# Mutations in a nanobody designed against a bacterial blue copper protein

A loop phenylalanine, flanked by a glutamate and an alanine, stood out in the chosen site on this bacterial blue (type 1) copper domain-containing protein. Much of the surrounding surface consisted of small residues with accessible backbone.

Target sequence: MGKLRMLAAAGALVLAACSSTPAPQEVRVEATEFAFGPATIEVTAGLPVTLTLANVGSVEHDLTVQEIPLAERSAAEGPMEGHTMSPEAEQAQLHVAAPAGQPAELTFTPTQPGTYEFACSVPGHKEAGMIGTLVVRP

Starting nanobody (VHH): QVQLQESGGGLVQPGGSLRLSCAASGDTFSIRAMGWYRQSPGKQRELVATILNSGRTFHVYSVKGRFTISRENAKNAWYLQMNSLKPEDTGVYYCHAVMYTGPSSWGQGTQVTVSS

Predicted starting complex, target first:
Amino acid sequence: MGKLRMLAAAGALVLAACSSTPAPQEVRVEATEFAFGPATIEVTAGLPVTLTLANVGSVEHDLTVQEIPLAERSAAEGPMEGHTMSPEAEQAQLHVAAPAGQPAELTFTPTQPGTYEFACSVPGHKEAGMIGTLVVRP
Amino acid sequence: QVQLQESGGGLVQPGGSLRLSCAASGDTFSIRAMGWYRQSPGKQRELVATILNSGRTFHVYSVKGRFTISRENAKNAWYLQMNSLKPEDTGVYYCHAVMYTGPSSWGQGTQVTVSS
């Protein structure tokens, strides 16, 4: 009399057929001189994130996170149109760059709850205040 | 969310002046930065100037020394003082609010026409 646990074993999967692939969490961050907005974004660990960096400024901006645990199939790098790679951007585990007036996208799946700083790696921009916080919730 | 309404546009001769206003309502305490943007005929919308909540300003090179962004906290209003106007300044001017949390907001735009 313990056969209905196949529903309770939903952790099993979720199946998914019944449970489709989780929809990506879509977040949009705008960049201008010299701020990101929103300055805090929240996502859930284990779910895919599609981040759009919308550069509404007059110069190039990027968004970098130096260290963040990611699922192995995450794409860590977005389009690189006209972007000059700084050493900080080359080392970042997440990186997406957007030319002035253009958007760019990055898709990733964070695996570890925590708070992670993101910043613009173009020289001088972080110091001018281009910093934000990515909150990964359990 | 915030709503933004521009005003102060119009027709002016080269060398003239205009003052644009952007009135904000709603969750105005969440505004991190306000910007003025313009869209000239046949071009993409471009940044003109920004003012951060800290009061720090930035003006693009083509308007530096001629335009001044400012704000009046008591009225939840932001301004763009435009002096020494040139025909290339013609366009629709938008204010844009970057928020600490939640989506940004754009105004509806106000037309500035500089012609002799």
């Amino acid at each position: 009399m313990g056969k209905l646990r196949m529903l309770a074993a939903a952790g099993a999967l979720v199946l998914a057929a019944c449970s489709s692939t989780p929809a990506p969490q879509e977040v949009r961050v705008e960049a201008t001189e010299f701020a990101f907005g929103p300055a805090t974004i929240e996502v859930t660990a284990g779910l895919p994130v599609t981040l759009t960096l919308a550069n509404v400024g007059s110069v190039e901006h990027d968004l970098t996170v130096q260290e963040i645990p990611l699922a192995e199939r995450s794409a860590a790098e977005g389009p690189m149109e006209g972007h000059t790679m700084s050493p900080e951007a080359e080392q970042a585990q997440l990186h997406v760059a957007a030319p002035a007036g253009q958007p760019a996208e990055l898709t990733f799946t964070p695996t570890q709850p925590g708070t992670y700083e993101f910043a613009c790696s173009v020289p001088g921009h972080k110091e001018a205040g281009m910093i934000g916080t990515l909150v990964v919730r359990p | 969310q915030v709503q933004l309404q521009e005003s102060g546009g119009g027709l002016v001769q080269p060398g003239g002046s205009l003052r644009l206003s952007c009135a904000a309502s709603g969750d105005t305490f969440s505004i991190r930065a306000m910007g003025w943007y313009r869209q000239s005929p046949g071009k993409q919308r471009e940044l003109v100037a920004t003012i951060l909540n800290s009061g720090r300003t930035f003006h693009v090179y083509s308007v530096k020394g001629r335009f001044t962004i400012s704000r009046e906290n008591a009225k939840n209003a932001w301004y763009l003082q435009m002096n020494s106007l040139k025909p290339e300044d013609t366009g629709v001017y938008y204010c844009h609010a970057v928020m600490y949390t939640g989506p940004s907001s754009w105004g509806q735009g106000t037309q500035v026409t500089v012609s002799s």

All structures were computed, and every statement about binding came from a prediction of the interface, not a measurement. Residues were numbered sequentially along each chain, without an antibody numbering scheme. Mutations always refer to the binder, and each variant was built on and compared with the best design so far, called the working design.

Initially, binder R32 in CDR1 lay against target A35 and A39 and hydrogen-bonded to the backbone of F36 and G129. In CDR2, F58 rested on target E33 and the phenylalanine, F34, while T50 bonded to the E33 backbone. In CDR3, H96 and S104 bonded to target E30, and Y100 paired its backbone with that of target A39. Framework residues Y37 and L47 covered target T32 and V56 to S58.

## V98I, Y100F and G102R

The combination of V98I, Y100F and G102R was predicted to be strongly destabilizing for binding. In CDR3, V98 had grazed target E30, T32, F36 and G37, Y100 had bonded to target A39, and G102 had brushed target P38. The variant could not be placed reliably. Added bulk at 98 or 102 may have crowded the loop, but no mutation was isolated.

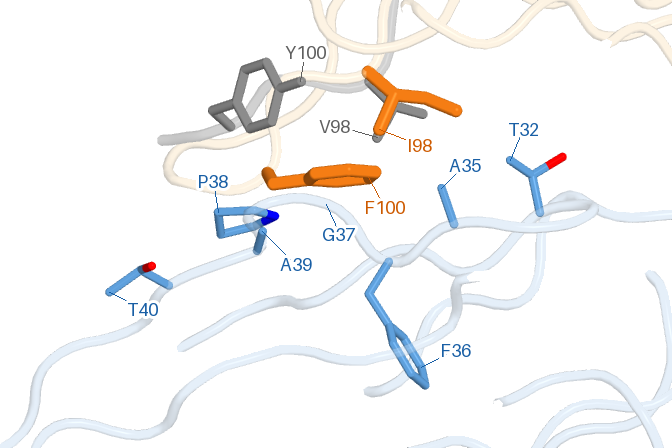
V98I and Y100F, overlaid on the earlier pose near target T32 and A35 to T40, with old side chains gray, new ones orange and target residues blue. Dashes in these pictures mark polar contacts in a single prediction; the text counts only contacts that most of the models share.

## F58L

Per the model, F58L probably lowered affinity by a wide margin. The CDR2 phenylalanine had lain against target E33 and F34, and with leucine no dependable binding geometry emerged. Leucine is hydrophobic but shorter and not flat, suggesting that this patch needed more than a greasy side chain.

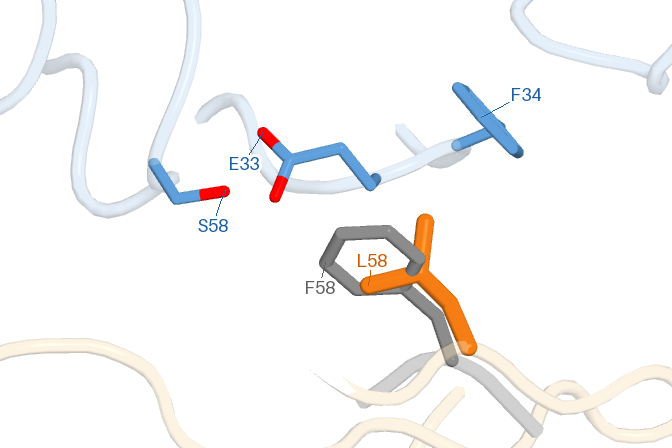
F58L beside target E33, F34 and S58.

## R56T, V98Y and T101D

Checked in silico, R56T with V98Y and T101D looked like a major downgrade. The original residues had made only glancing contacts: R56 in CDR2 with target A128, V98 with the target strands, and T101 with target P38. The variant's position on the target was uncertain. A large ring at 98 or a new negative charge at 101 could have interfered, although their effects were not separable.

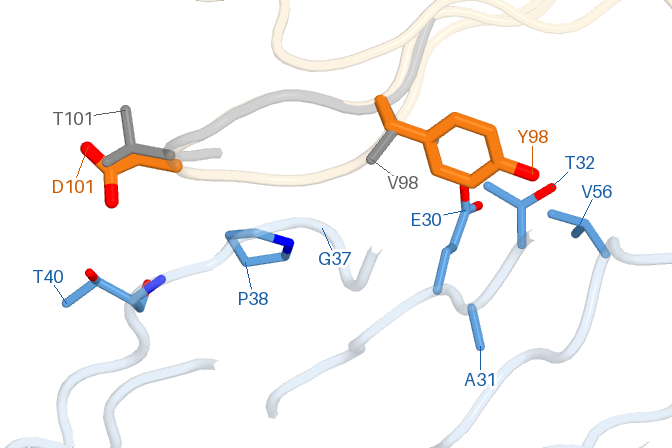
V98Y and T101D, overlaid on the earlier pose near target E30, T32, G37, P38 and V56.

## F58Y

The binder bearing F58Y was predicted to hold the target far better and became the working design. Tyrosine rested on target E33 and F34 just as phenylalanine had, so the contacts did not explain the gain. Plausibly, it preserved the aromatic face while offering a hydroxyl to polar surroundings.

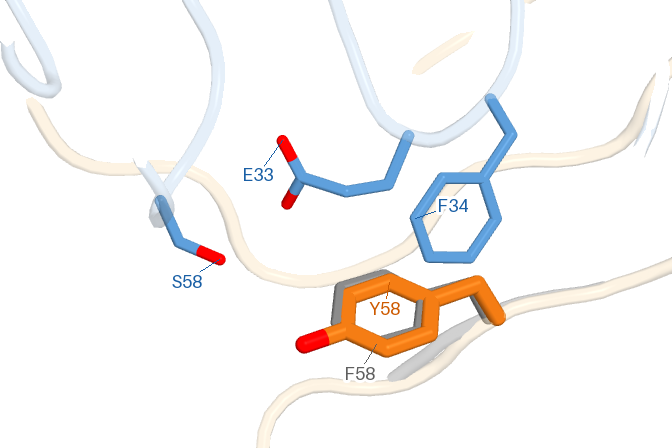
F58Y beside target E33, F34 and S58.

## R32K

R32K was computed to destabilize binding severely. In the working design, the CDR1 arginine hydrogen-bonded to the backbone of target F36, G129 and I131. Lysine kept the contact with target A39 but lost those bonds. Positive charge alone therefore seemed insufficient, probably because a terminal amine cannot span separated backbone carbonyls as a guanidinium group can.

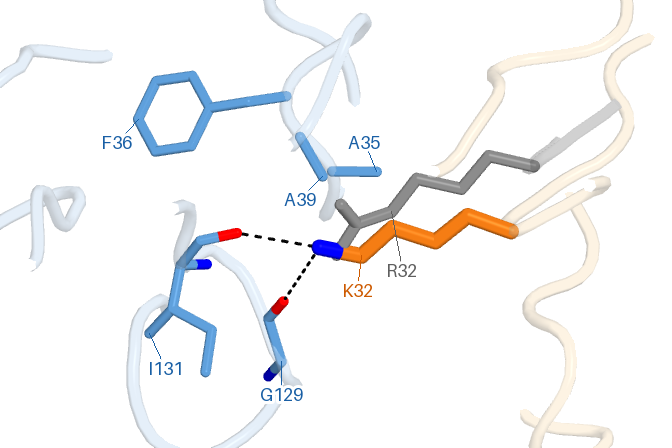
R32K among target A35, F36, A39, G129 and I131.

## R32L

The model indicated that R32L probably reduced affinity sharply. No credible complex was obtained. Leucine is shorter than arginine and has no side-chain donor, so it could not have replaced the bonds to the target backbone.

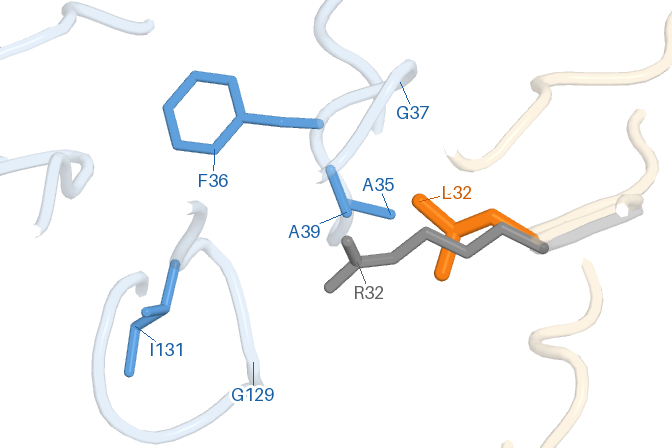
R32L, overlaid on the earlier pose near target A35, F36, A39, G129 and I131.

## R56W

In silico, R56W looked like a substantial step down. Binder R56 had leaned on target A128, in a helix, whereas the tryptophan variant had no well-defined placement. A broad, rigid indole may not have fitted where a flexible chain could.

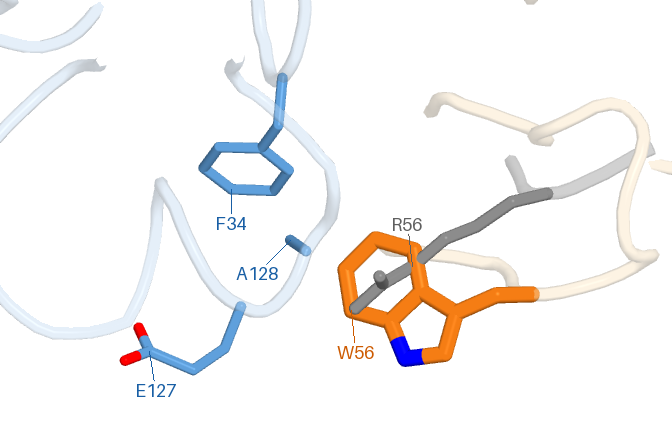
R56W near target F34, E127 and A128.

## Y100F

With Y100F, the binder was expected to attach about as well as the working design, which was retained. The bond to target A39 ran from backbone to backbone and survived removal of the hydroxyl. This suggested that V98I or G102R had caused the earlier loss, although that variant had lacked F58Y.

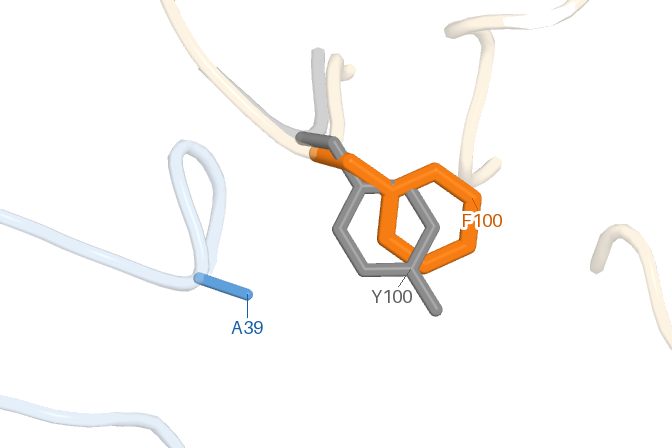
Y100F beside target A39.

## T50K, Y58N and S104H

Together, T50K, Y58N and S104H were predicted to be highly destabilizing. They replaced the binder residues that had bonded to the target E33 backbone, covered E33 and F34, and bonded to E30, respectively. The model found no convincing arrangement. Loss of the ring at 58 echoed F58L, but the larger side chains at 50 and 104 may also have contributed.

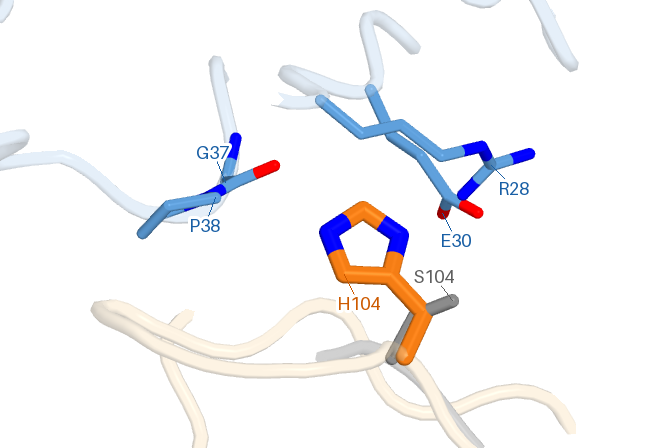
S104H, overlaid on the earlier pose near target R28, E30, G37 and P38.

## R56S

According to the model, R56S probably left affinity unchanged, and it was not adopted. Serine gave up the contact with target A128 and formed no lasting replacement. That contact thus appeared dispensable, and the cost of tryptophan was more likely due to its bulk than to the loss of arginine.

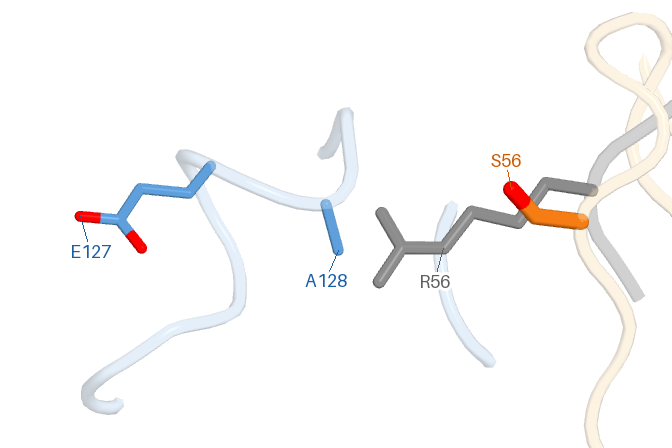
R56S near target E127 and A128.

## L52V

Evaluated computationally, L52V made no real difference and was set aside. The CDR2 leucine had skimmed target E33, F34 and A128, while the shorter valine only brushed F34. These marginal contacts apparently contributed little.

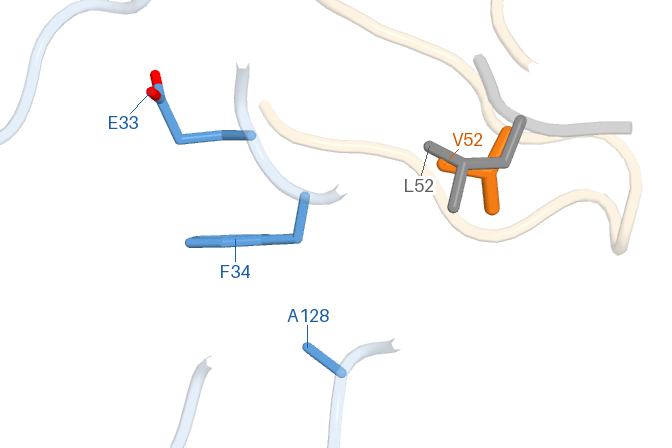
L52V near target E33, F34 and A128.

## R32Y

The binder carrying R32Y was predicted to bind less well than the working design. Tyrosine settled against target A35, losing the contact with A39 and the bonds to the F36, G129 and I131 backbone. The penalty was milder than with lysine or leucine, perhaps because packing by the ring partly compensated.

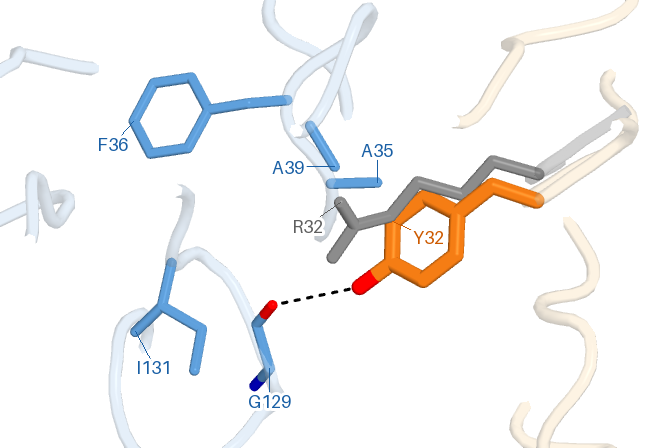
R32Y among target A35, F36, A39, G129 and I131.

## R56N, T101I and S104N

R56N, T101I and S104N were jointly predicted to stabilize binding, and all were carried into the working design. Binder N104 kept serine's hydrogen bond to target E30, lay against E30 and G37, and added a bond to the G37 backbone. Binder I101 lightly touched target T40 as well as P38, while N56 let go of target A128. Binder M99 also gained a backbone bond with target A39. The longer reach of the amide at 104 was a plausible source of the improvement, but no variant tested it alone.

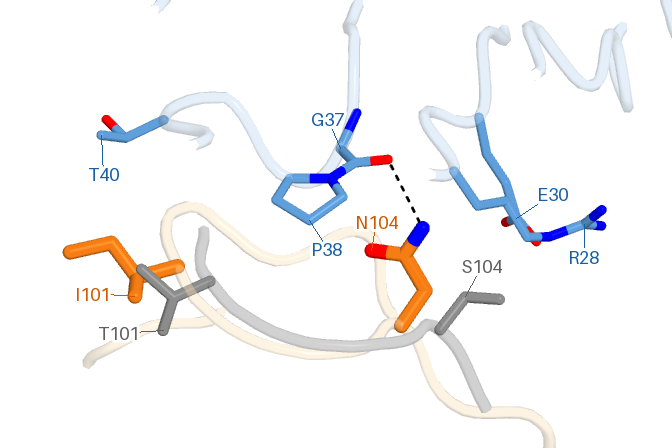
S104N and T101I near target R28, E30, G37, P38 and T40.

## T50V, I101M and N104Y

Per the model, T50V with I101M and N104Y probably weakened affinity greatly. The resulting complex was too uncertain to interpret. Valine lacked the hydroxyl with which T50 could bond to the target E33 backbone, and tyrosine replaced the compact amide beside target E30 and G37. Either could have mattered, as could methionine near target P38 and T40.

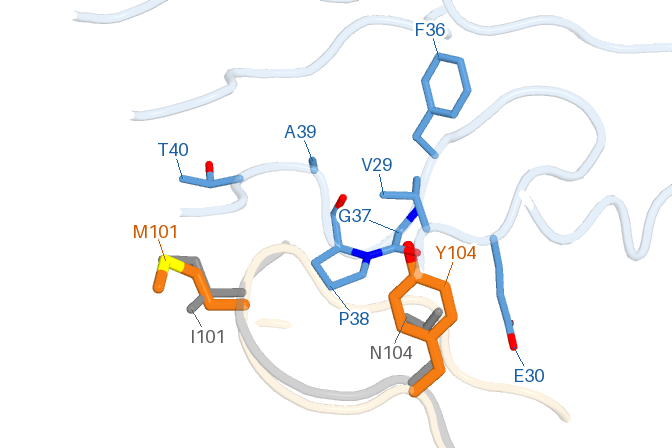
N104Y and I101M, overlaid on the earlier pose near target E30 and F36 to T40.

## Y58I, V98F and I101T

In silico, Y58I with V98F and I101T appeared to be a steep downgrade. By this stage, binder Y58 both covered target E33 and F34 and hydrogen-bonded to target S58, and isoleucine offered neither ring nor hydroxyl. Phenylalanine added bulk where V98 had skimmed target T32 and A35 to G37, while position 101 reverted to threonine. No trustworthy placement emerged, and the cause remained unassigned.

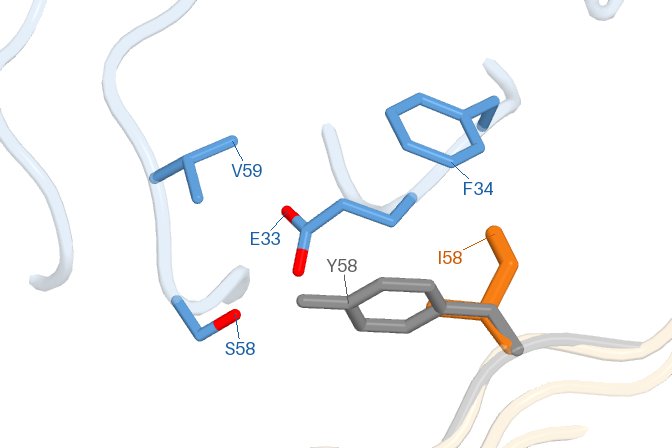
Y58I, overlaid on the earlier pose near target E33, F34, S58 and V59.

## Y58W, Y100N and N104D

The binder bearing Y58W, Y100N and N104D was expected to hold the target far less well than the working design. Its binding geometry was unresolved. Tryptophan enlarged the ring beside target E33, F34 and S58, and asparagine replaced Y100, whose backbone had bonded to target A39 and T40. Aspartate at 104 could not donate a hydrogen bond to the target G37 backbone and might have repelled E30. The individual effects were unknown.

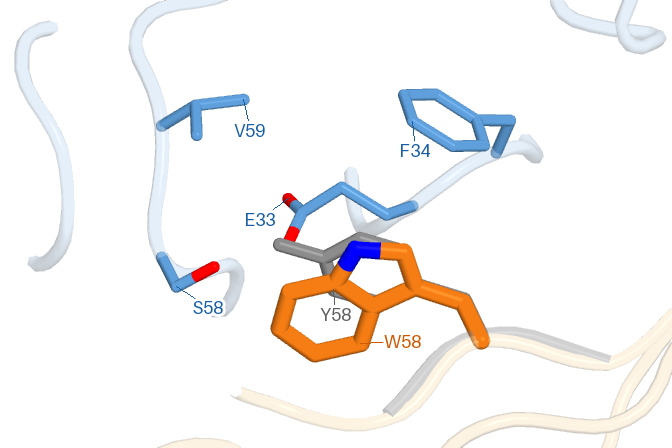
Y58W, overlaid on the earlier pose near target E33, F34, S58 and V59.

## Final design

The best design overall carried R56N, F58Y, T101I and S104N. It was predicted to bind far better than the starting nanobody, with moderate confidence in the modelled interface.

Final sequence: QVQLQESGGGLVQPGGSLRLSCAASGDTFSIRAMGWYRQSPGKQRELVATILNSGNTYHVYSVKGRFTISRENAKNAWYLQMNSLKPEDTGVYYCHAVMYIGPNSWGQGTQVTVSS

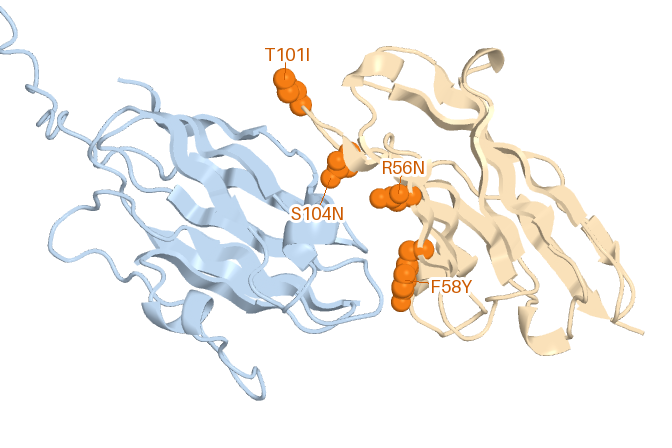
The final complex, with the target pale blue, the binder pale orange and side chains that differ from the start as orange spheres.

## What the predictions favored

The clearest preferences were at binder positions 32 and 58. Arginine at 32, which finally rested on target A39 and bonded to the G129 backbone, outperformed lysine, leucine and tyrosine. At 58, the predictions favored tyrosine, with its ring on target E33 and F34 and its hydroxyl available to target S58. Phenylalanine was much poorer, and leucine did not adequately replace it.

Less direct evidence supported small, neutral hydrogen-bonding residues at binder 50 and 104: threonine for the target E33 backbone, and asparagine for target E30 and G37. Binder M99 and Y100 held target A39 and T40 through backbone bonds, and the Y100 hydroxyl appeared unnecessary. Binder Y37, L47 and H96 maintained their contacts but were never varied.

Binder positions 52 and 56 tolerated smaller side chains. The predictions argued against tryptophan at 56 and, more tentatively because these mutations came only in combinations, against enlarging V98 or placing bulk or negative charge at 104.